Side-chain swaps in a minibinder against TusB

The target is the sulfurtransferase complex subunit TusB from Halieaceae: MILHMLSASPRNAAFADCLRVAGDDDVLVLLGDAVYAAVPGSEGAQAIAARPLQVYVLASDAAAAGINDRLPPDCLLDMDGLVTLSETCPRQMAWY

The starting design is a 91-residue minibinder: SRRLGAEFFPIGFDSNLDKNGRLLPPERQREVFEQARRERPPYARLVAGLSDAEAAARFRAELREYHPGLSDAQVEFYVEFYLKLYRRLAQ

Computed backbone of the complex, before any changes:
Amino acid sequence: MILHMLSASPRNAAFADCLRVAGDDDVLVLLGDAVYAAVPGSEGAQAIAARPLQVYVLASDAAAAGINDRLPPDCLLDMDGLVTLSETCPRQMAWY
Amino acid sequence: SRRLGAEFFPIGFDSNLDKNGRLLPPERQREVFEQARRERPPYARLVAGLSDAEAAARFRAELREYHPGLSDAQVEFYVEFYLKLYRRLAQ
Repeated sequence: MILHMLSASPRNAAFADCLRVAGDDDVLVLLGDAVYAAVPGSEGAQAIAARPLQVYVLASDAAAAGINDRLPPDCLLDMDGLVTLSETCPRQMAWY
Repeated sequence: SRRLGAEFFPIGFDSNLDKNGRLLPPERQREVFEQARRERPPYARLVAGLSDAEAAARFRAELREYHPGLSDAQVEFYVEFYLKLYRRLAQ
């Protein structure tokens, strides 16, 4: 189980590379420009939904992007929640 | 882990990789994680002796050296993330 911290925009090759490398039991956290992929109906959301990944969004980045109201409420993590999640993952990878 | 610097921060849980950069078997990964929590990773012990400002400066310097593609905002996110993580691991 790997924690994937994805901050690349959906148009960046690193976004697609993250989804290709991620295993079925891995966890995905969307950060920075990647938070737009959490918006239901977006092309990024479709790509993520094709995978059986547990998906979270950093709440502060979603708020900064102005999209909080458009996101599933149970996917939001604050920084402390992200750190707690990371303690349970054997490896962490950053995609930017 | 040394060859994976672009996708894996050198201050993280890179001990879950073998010398060829492949994931250890799942049972060994659990063992390594539990041992690291008991023994505290080298960076966790190092930053326990530093102020938050000193530890943040060290993380920032390493991120800029090994991950030059990160934006300033991304660097500051990872500095905050790793500082909080390693403070918890030092408990």

The site on TusB combines a hydrophobic patch (Met5, Leu31, Leu58, Met79, Leu82, Val83), an acidic rim (Asp80, Glu87) and a terminal strand leading to Tyr96. The starting binder lays its third helix across the patch and rim. All structures and binding effects described here are computational predictions, not measurements. Each trial swaps binder residues in the baseline, the best design so far.

1. Incorporating glutamate 7 to alanine, asparagine 16 to histidine and arginine 88 to valine is predicted to reduce affinity sharply. No reliable pose emerges. In the baseline, Arg88 forms salt bridges with target Asp80 and Glu87 and a hydrogen bond with Thr84. Valine can supply none of these, a plausible cause, though the swaps are not separated.

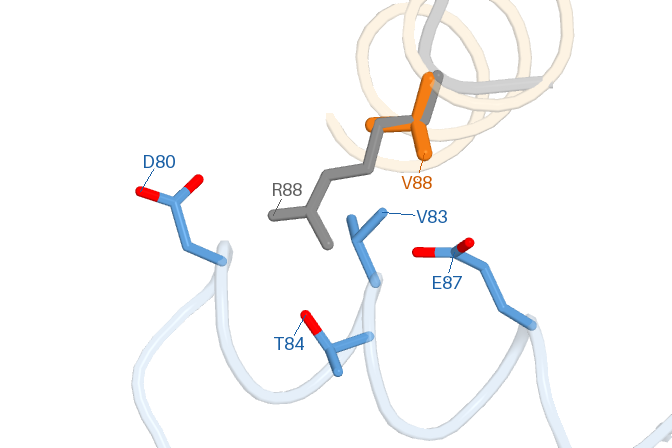
Arginine 88 to valine, with the old side chain gray, the new one orange, and target Asp80, Thr84 and Glu87 blue. Here and below, any dashes link polar atoms that lie close in one sampled model; some don't hold up in repeat predictions, and the text doesn't count them.

2. Glutamine 74 to arginine and lysine 84 to arginine, placed in the baseline, shift predicted binding very unfavorably. Gln74 ordinarily hydrogen-bonds to target Ser7, while Lys84 pairs with target Asp80. Bulkier guanidinium groups may fit these places poorly, but the variant has no dependable pose to inspect.

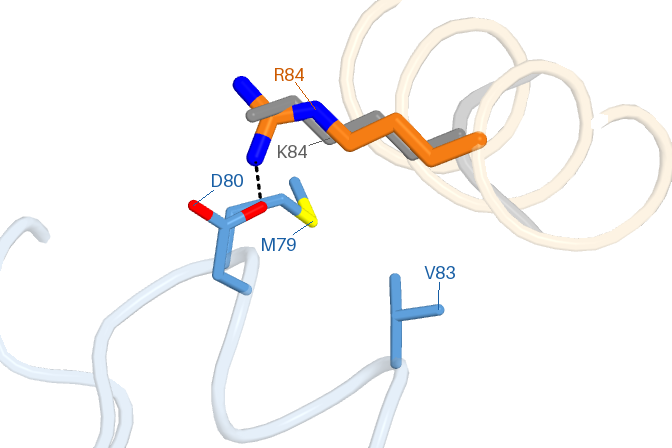
Lysine 84 to arginine, beside target Met79, Asp80 and Val83.

3. With asparagine 16 to histidine and phenylalanine 81 to leucine introduced, computed affinity holds about steady. His16 reaches target Met93. Leu81 keeps target Met79, Leu82 and Val83 but gives up Met5 and Ser86, and binder Arg88 loses its salt bridge to Asp80. Gains and losses may cancel, and the baseline stays.

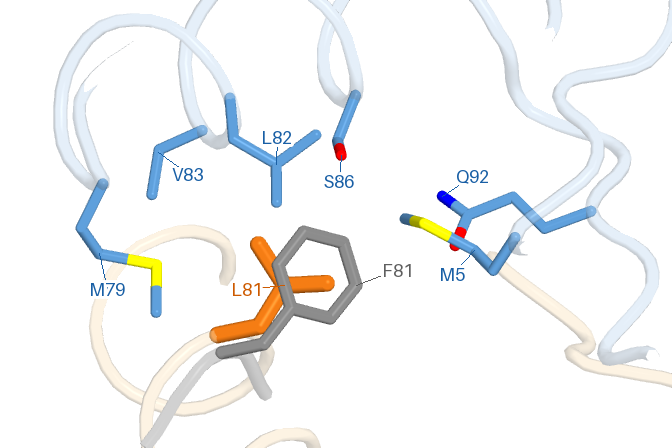
Phenylalanine 81 to leucine, among target Met5, Met79, Leu82 and Val83.

4. Modeled here are leucine 4 to glutamine and phenylalanine 81 to valine, which appear to impair binding severely. The binder cannot be placed with confidence. Leu4 has no stable contact in the baseline, so suspicion falls on Val81, perhaps too short for a patch that leucine still reaches.

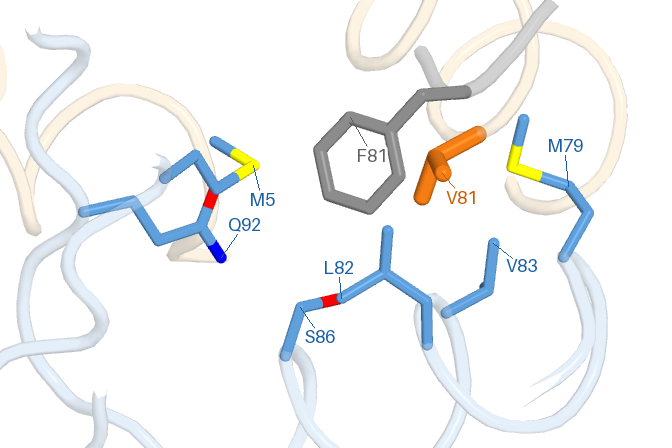
Phenylalanine 81 to valine, laid onto the earlier pose near target Met5, Leu82 and Val83.

5. Introduce arginine 3 to valine and asparagine 16 to leucine, and the result is a predicted improvement in binding. Neither old residue holds the target steadily, whereas Val3 rests against target Met93 and Trp95, and Leu16 against Met93. The pose shifts, and binder Arg2 forms a backbone hydrogen bond with target Tyr96. Nonpolar side chains probably suit this hydrophobic face of the strand. Both swaps enter the baseline.

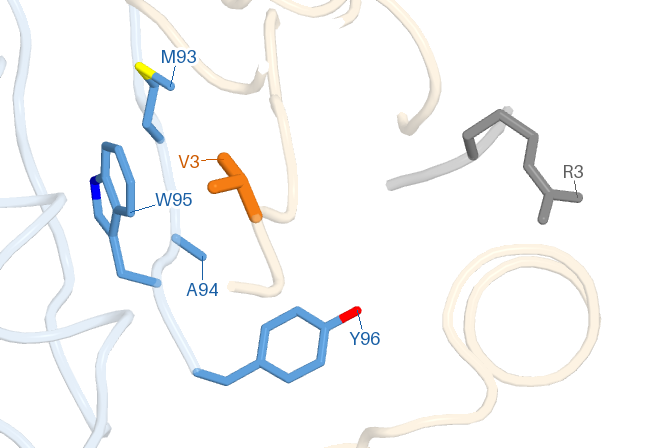
Arginine 3 to valine near target Met93 and Trp95, with the old binder laid onto the new pose.

6. Owing to tyrosine 78 to glutamate and leucine 85 to alanine, the modeled complex weakens. Glu78 loses tyrosine's packing against target Met5 and Ala94, and Ala85 only grazes target Val83, where leucine also covers Ser86 and Glu87. The binder moves and its Arg2 releases target Tyr96. Reduced hydrophobic burial is a likely explanation.

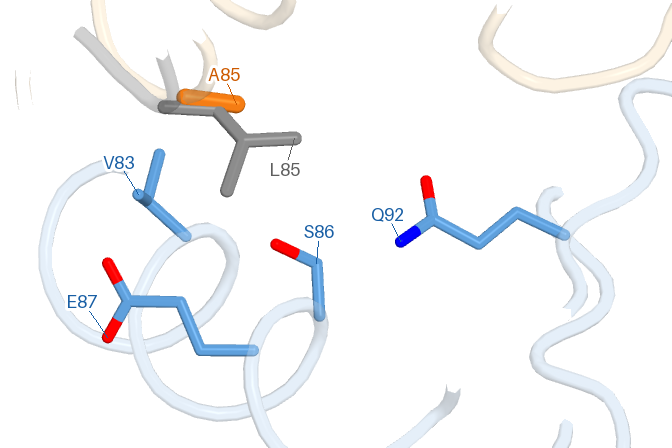
Leucine 85 to alanine, facing target Val83, Ser86 and Glu87.

7. Incorporating glutamine 29 to threonine and tyrosine 78 to glutamate is expected to reduce affinity greatly. No trustworthy pose results. Gln29 merely brushes target Ile2, so a charge beside nonpolar target Met5 and Ala94 seems the likelier problem, consistent with the previous trial.

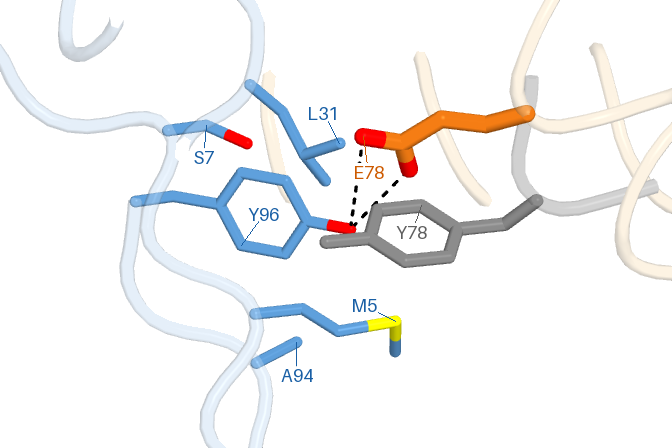
Tyrosine 78 to glutamate, near target Met5, Ala94 and Tyr96.

8. Phenylalanine 33 to serine and arginine 37 to glutamine, placed in the baseline, shift predicted binding favorably. Both old residues only skim target Arg91. Ser33 remains peripheral, but Gln37 settles against target Pro90, and in the altered pose binder Leu16 and Leu17 meet target Arg91 and Val21, respectively. Less bulk on the first helix may allow this rearrangement, although binder Arg2 loses target Tyr96. Both swaps are carried forward.

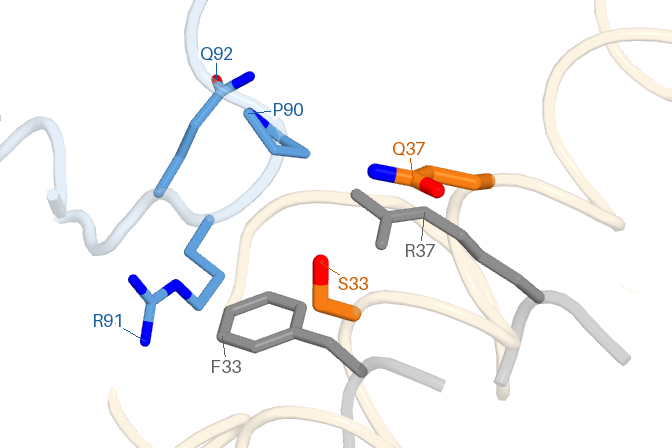
Phenylalanine 33 to serine and arginine 37 to glutamine, by target Pro90, Arg91 and Gln92.

9. With leucine 17 to phenylalanine and leucine 70 to alanine introduced, computed affinity falls. Phe17 keeps target Val21 but loses Met93, while Ala70 still touches target Tyr96 with a smaller surface. Either change could loosen the packing.

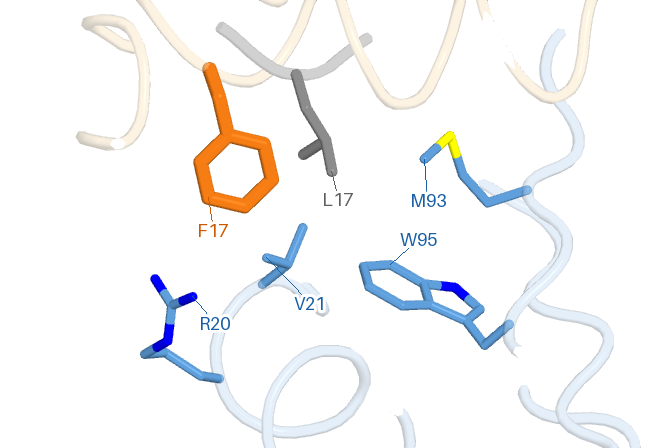
Leucine 17 to phenylalanine, near target Val21, Met93 and Trp95.

10. This trial models glutamine 37 to arginine and arginine 88 to lysine, which appear to impair binding. Arg37 loses glutamine's contact with target Pro90. Lys88 retains target Thr84 and Glu87 but not Asp80 or Val83, suggesting that spanning the acidic rim takes arginine's broad head group as well as its charge.

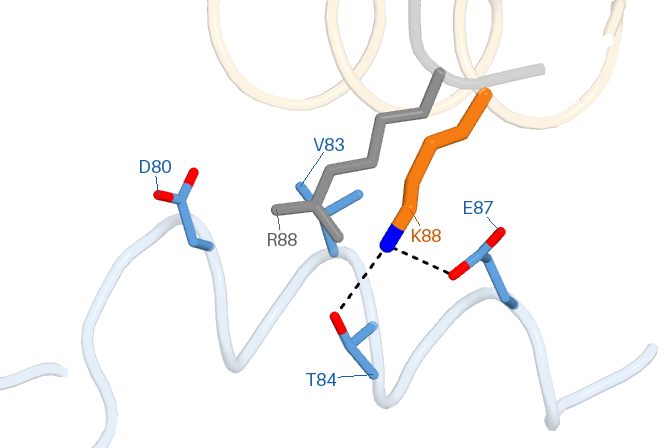
Arginine 88 to lysine, opposite target Asp80, Thr84 and Glu87.

11. Introduce phenylalanine 13 to leucine, leucine 16 to phenylalanine and leucine 70 to glutamate, and predicted binding declines steeply. No credible pose is found. A ring may crowd Leu16's place among target Ile2, Arg91 and Met93, or glutamate may be a poor substitute against target Tyr96. Phe13 has no lasting contact to lose.

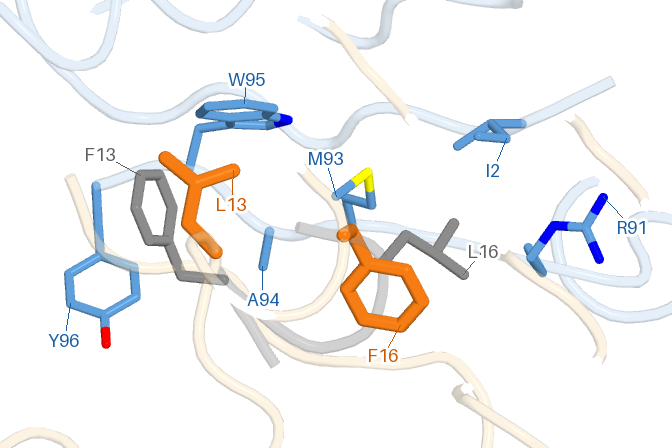
Leucine 16 to phenylalanine and phenylalanine 13 to leucine, with target Ile2, Arg91, Met93 and Trp95.

12. Owing to phenylalanine 13 to methionine, serine 33 to glutamine and leucine 85 to asparagine, the complex is predicted to weaken. Met13 gains target Asp17, Val21 and Trp95, while Gln33 and Asn85 hydrogen-bond to target Arg91 and Ser86, respectively. However, Leu85's packing disappears, and the pose shifts at the expense of contacts made by binder Leu16 and Leu17. The new interactions apparently do not repay these losses.

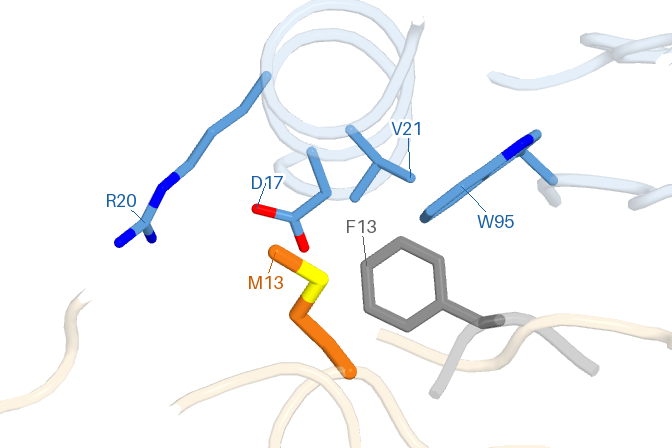
Phenylalanine 13 to methionine near target Asp17, Val21 and Trp95, with the old binder laid onto the new pose.

13. Incorporating glutamine 37 to arginine, leucine 46 to isoleucine and tyrosine 82 to aspartate is predicted to boost affinity. Arg37 trades packing on target Pro90 for hydrogen bonds to the backbone of Ser86 and Cys89, where carbonyls at a helix end should suit a positive donor. Ile46 and Asp82 make no steady target contact, yet may act indirectly, since Arg37 lacks these bonds in trial 10. All three join the baseline.

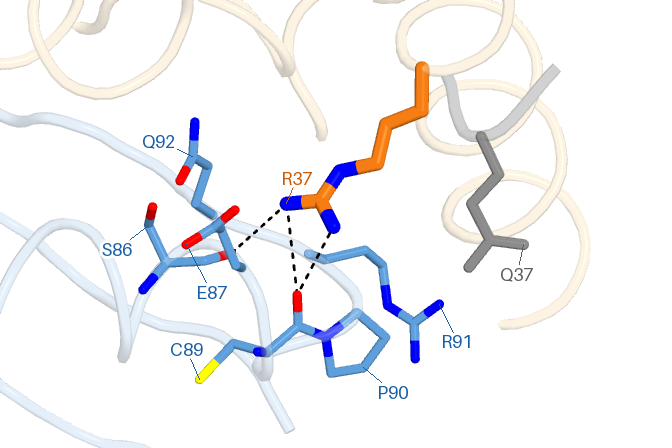
Glutamine 37 to arginine, beside target Ser86, Cys89 and Pro90.

14. Glutamate 80 to phenylalanine and leucine 85 to glycine, placed in the baseline, shift computed binding unfavorably. Phe80 lies on target Met79 as glutamate does, but Gly85 scarcely reaches target Val83, and binder Arg88 loses its salt bridge to target Asp80. Glycine removes packing surface and may also destabilize the helix.

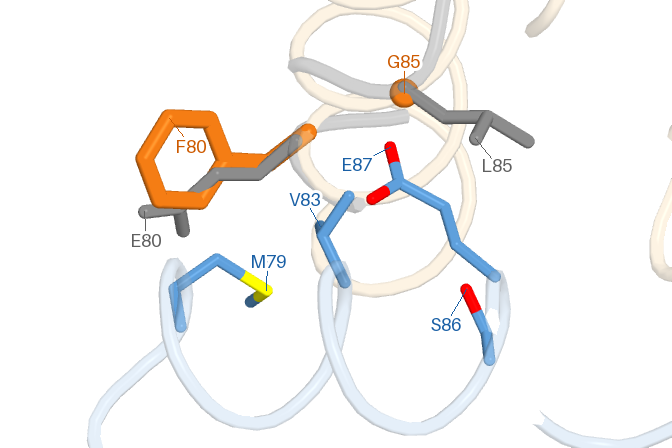
Leucine 85 to glycine and glutamate 80 to phenylalanine, with target Met79, Val83 and Glu87.

15. With leucine 16 to isoleucine, serine 33 to threonine and leucine 85 to valine introduced, predicted affinity drops. Ile16 keeps its partners and Thr33 adds a hydrogen bond to target Arg91, but Val85 falls short of target Glu87. Binder Leu23 and Arg37 also lose target Ile2 and Cys89, respectively. All three new residues branch close to the backbone, which may disturb the fit.

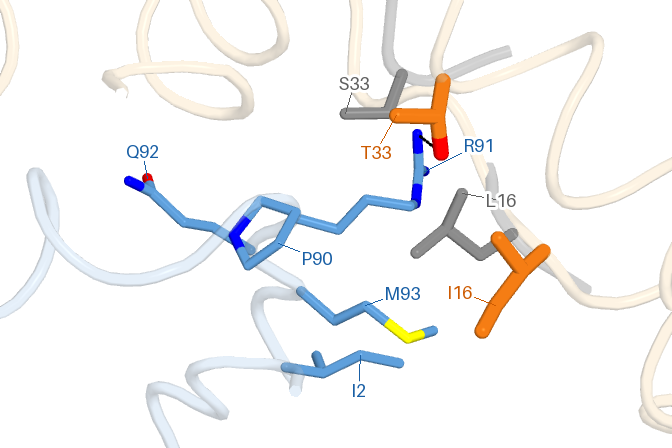
Leucine 16 to isoleucine and serine 33 to threonine, around target Ile2, Arg91 and Met93.

16. Modeled next are serine 33 to leucine, phenylalanine 77 to aspartate and lysine 84 to alanine, which appear to impair binding drastically. No convincing pose remains. Aspartate would bury a charge where Phe77 meets target Met5, Leu31, Leu58, Met79 and Leu82, and Ala84 cannot pair with target Asp80. Both effects could contribute.

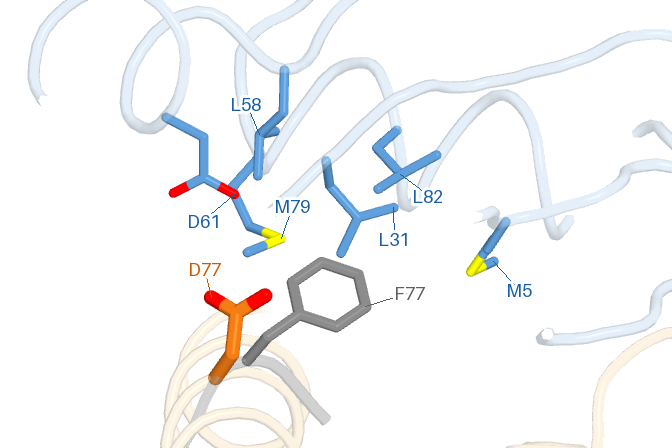
Phenylalanine 77 to aspartate, laid onto the earlier pose among target Met5, Leu31, Leu58 and Met79.

17. Introduce serine 33 to leucine and lysine 84 to serine, and a large decline in binding is predicted. Ser84 forfeits the salt bridge to target Asp80 and most contact with Met79, while Leu33 hardly meets target Arg91 in the shifted pose. Phe77 is intact, so the previous outcome need not stem from its loss alone.

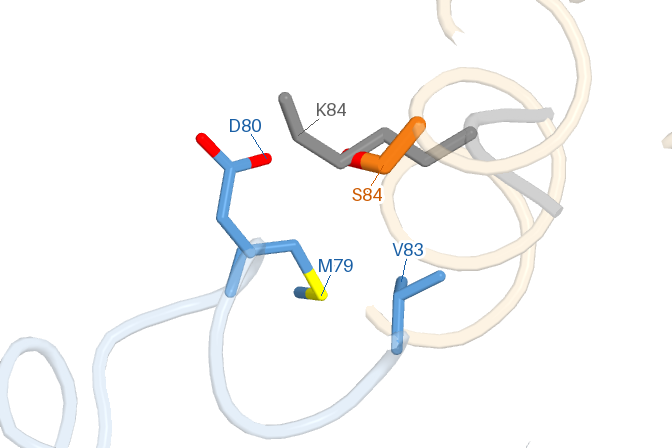
Lysine 84 to serine, next to target Met79, Asp80 and Val83.

18. Owing to arginine 2 to valine, arginine 37 to isoleucine and phenylalanine 77 to methionine, the modeled complex weakens. Val2 loses the hydrogen bonds to target Tyr96, and Ile37 those to target Ser86 and Cys89. Met77 retains only target Leu31 and Met79. With three regions affected, no single swap can be blamed.

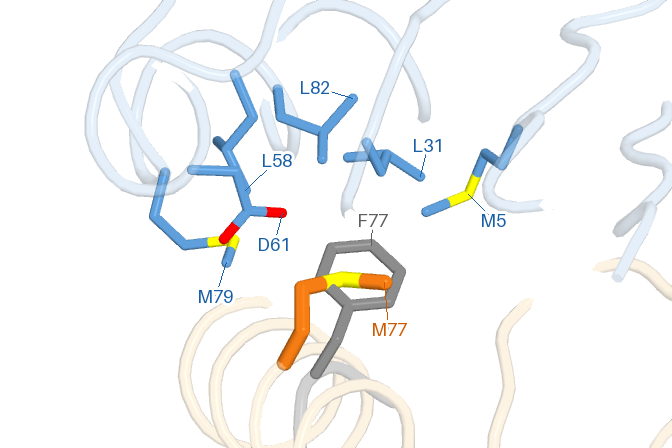
Phenylalanine 77 to methionine, among target Met5, Leu31, Leu58 and Met79.

The best design comes from trial 13 and is predicted to bind far better than the start. It carries Val3, Leu16, Ser33, Ile46 and Asp82, with the original Arg37 restored.

Its sequence is: SRVLGAEFFPIGFDSLLDKNGRLLPPERQREVSEQARRERPPYARIVAGLSDAEAAARFRAELREYHPGLSDAQVEFYVEFDLKLYRRLAQ

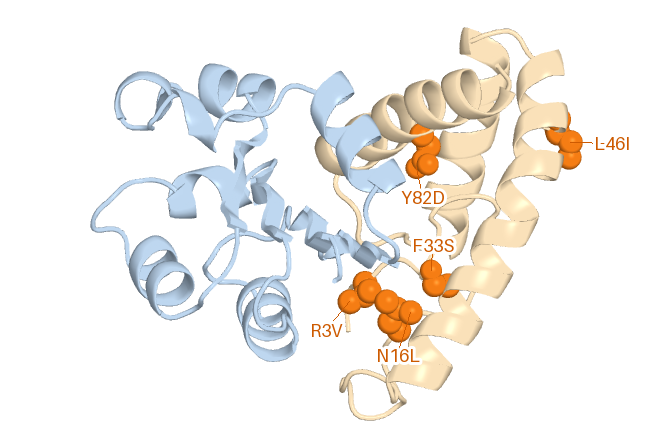
The final complex, with the target pale blue, the binder pale orange and side chains that differ from the start as orange spheres.

Against TusB, the predictions favor a binder helix with large hydrophobic side chains on and around the patch: Phe77, Tyr78, Phe81 and Leu85, with leucine apparently tolerated at 81. Beside them, Lys84 and Arg88 complement the acidic rim. Along the target's terminal strand, they favor aliphatic binder residues at 3, 16 and 17, backbone pairing through Arg2 and Leu4, and Leu70 against target Tyr96. On the binder's first helix, a small Ser33 accompanies an Arg37 that can reach the target backbone.

The predictions disfavor designs with acids at binder positions 70, 77 or 78, valine at 81, short or polar residues at 85, or replacements for Lys84 and Arg88, even those that keep the charge. Because every trial combines swaps, each of these preferences remains an inference.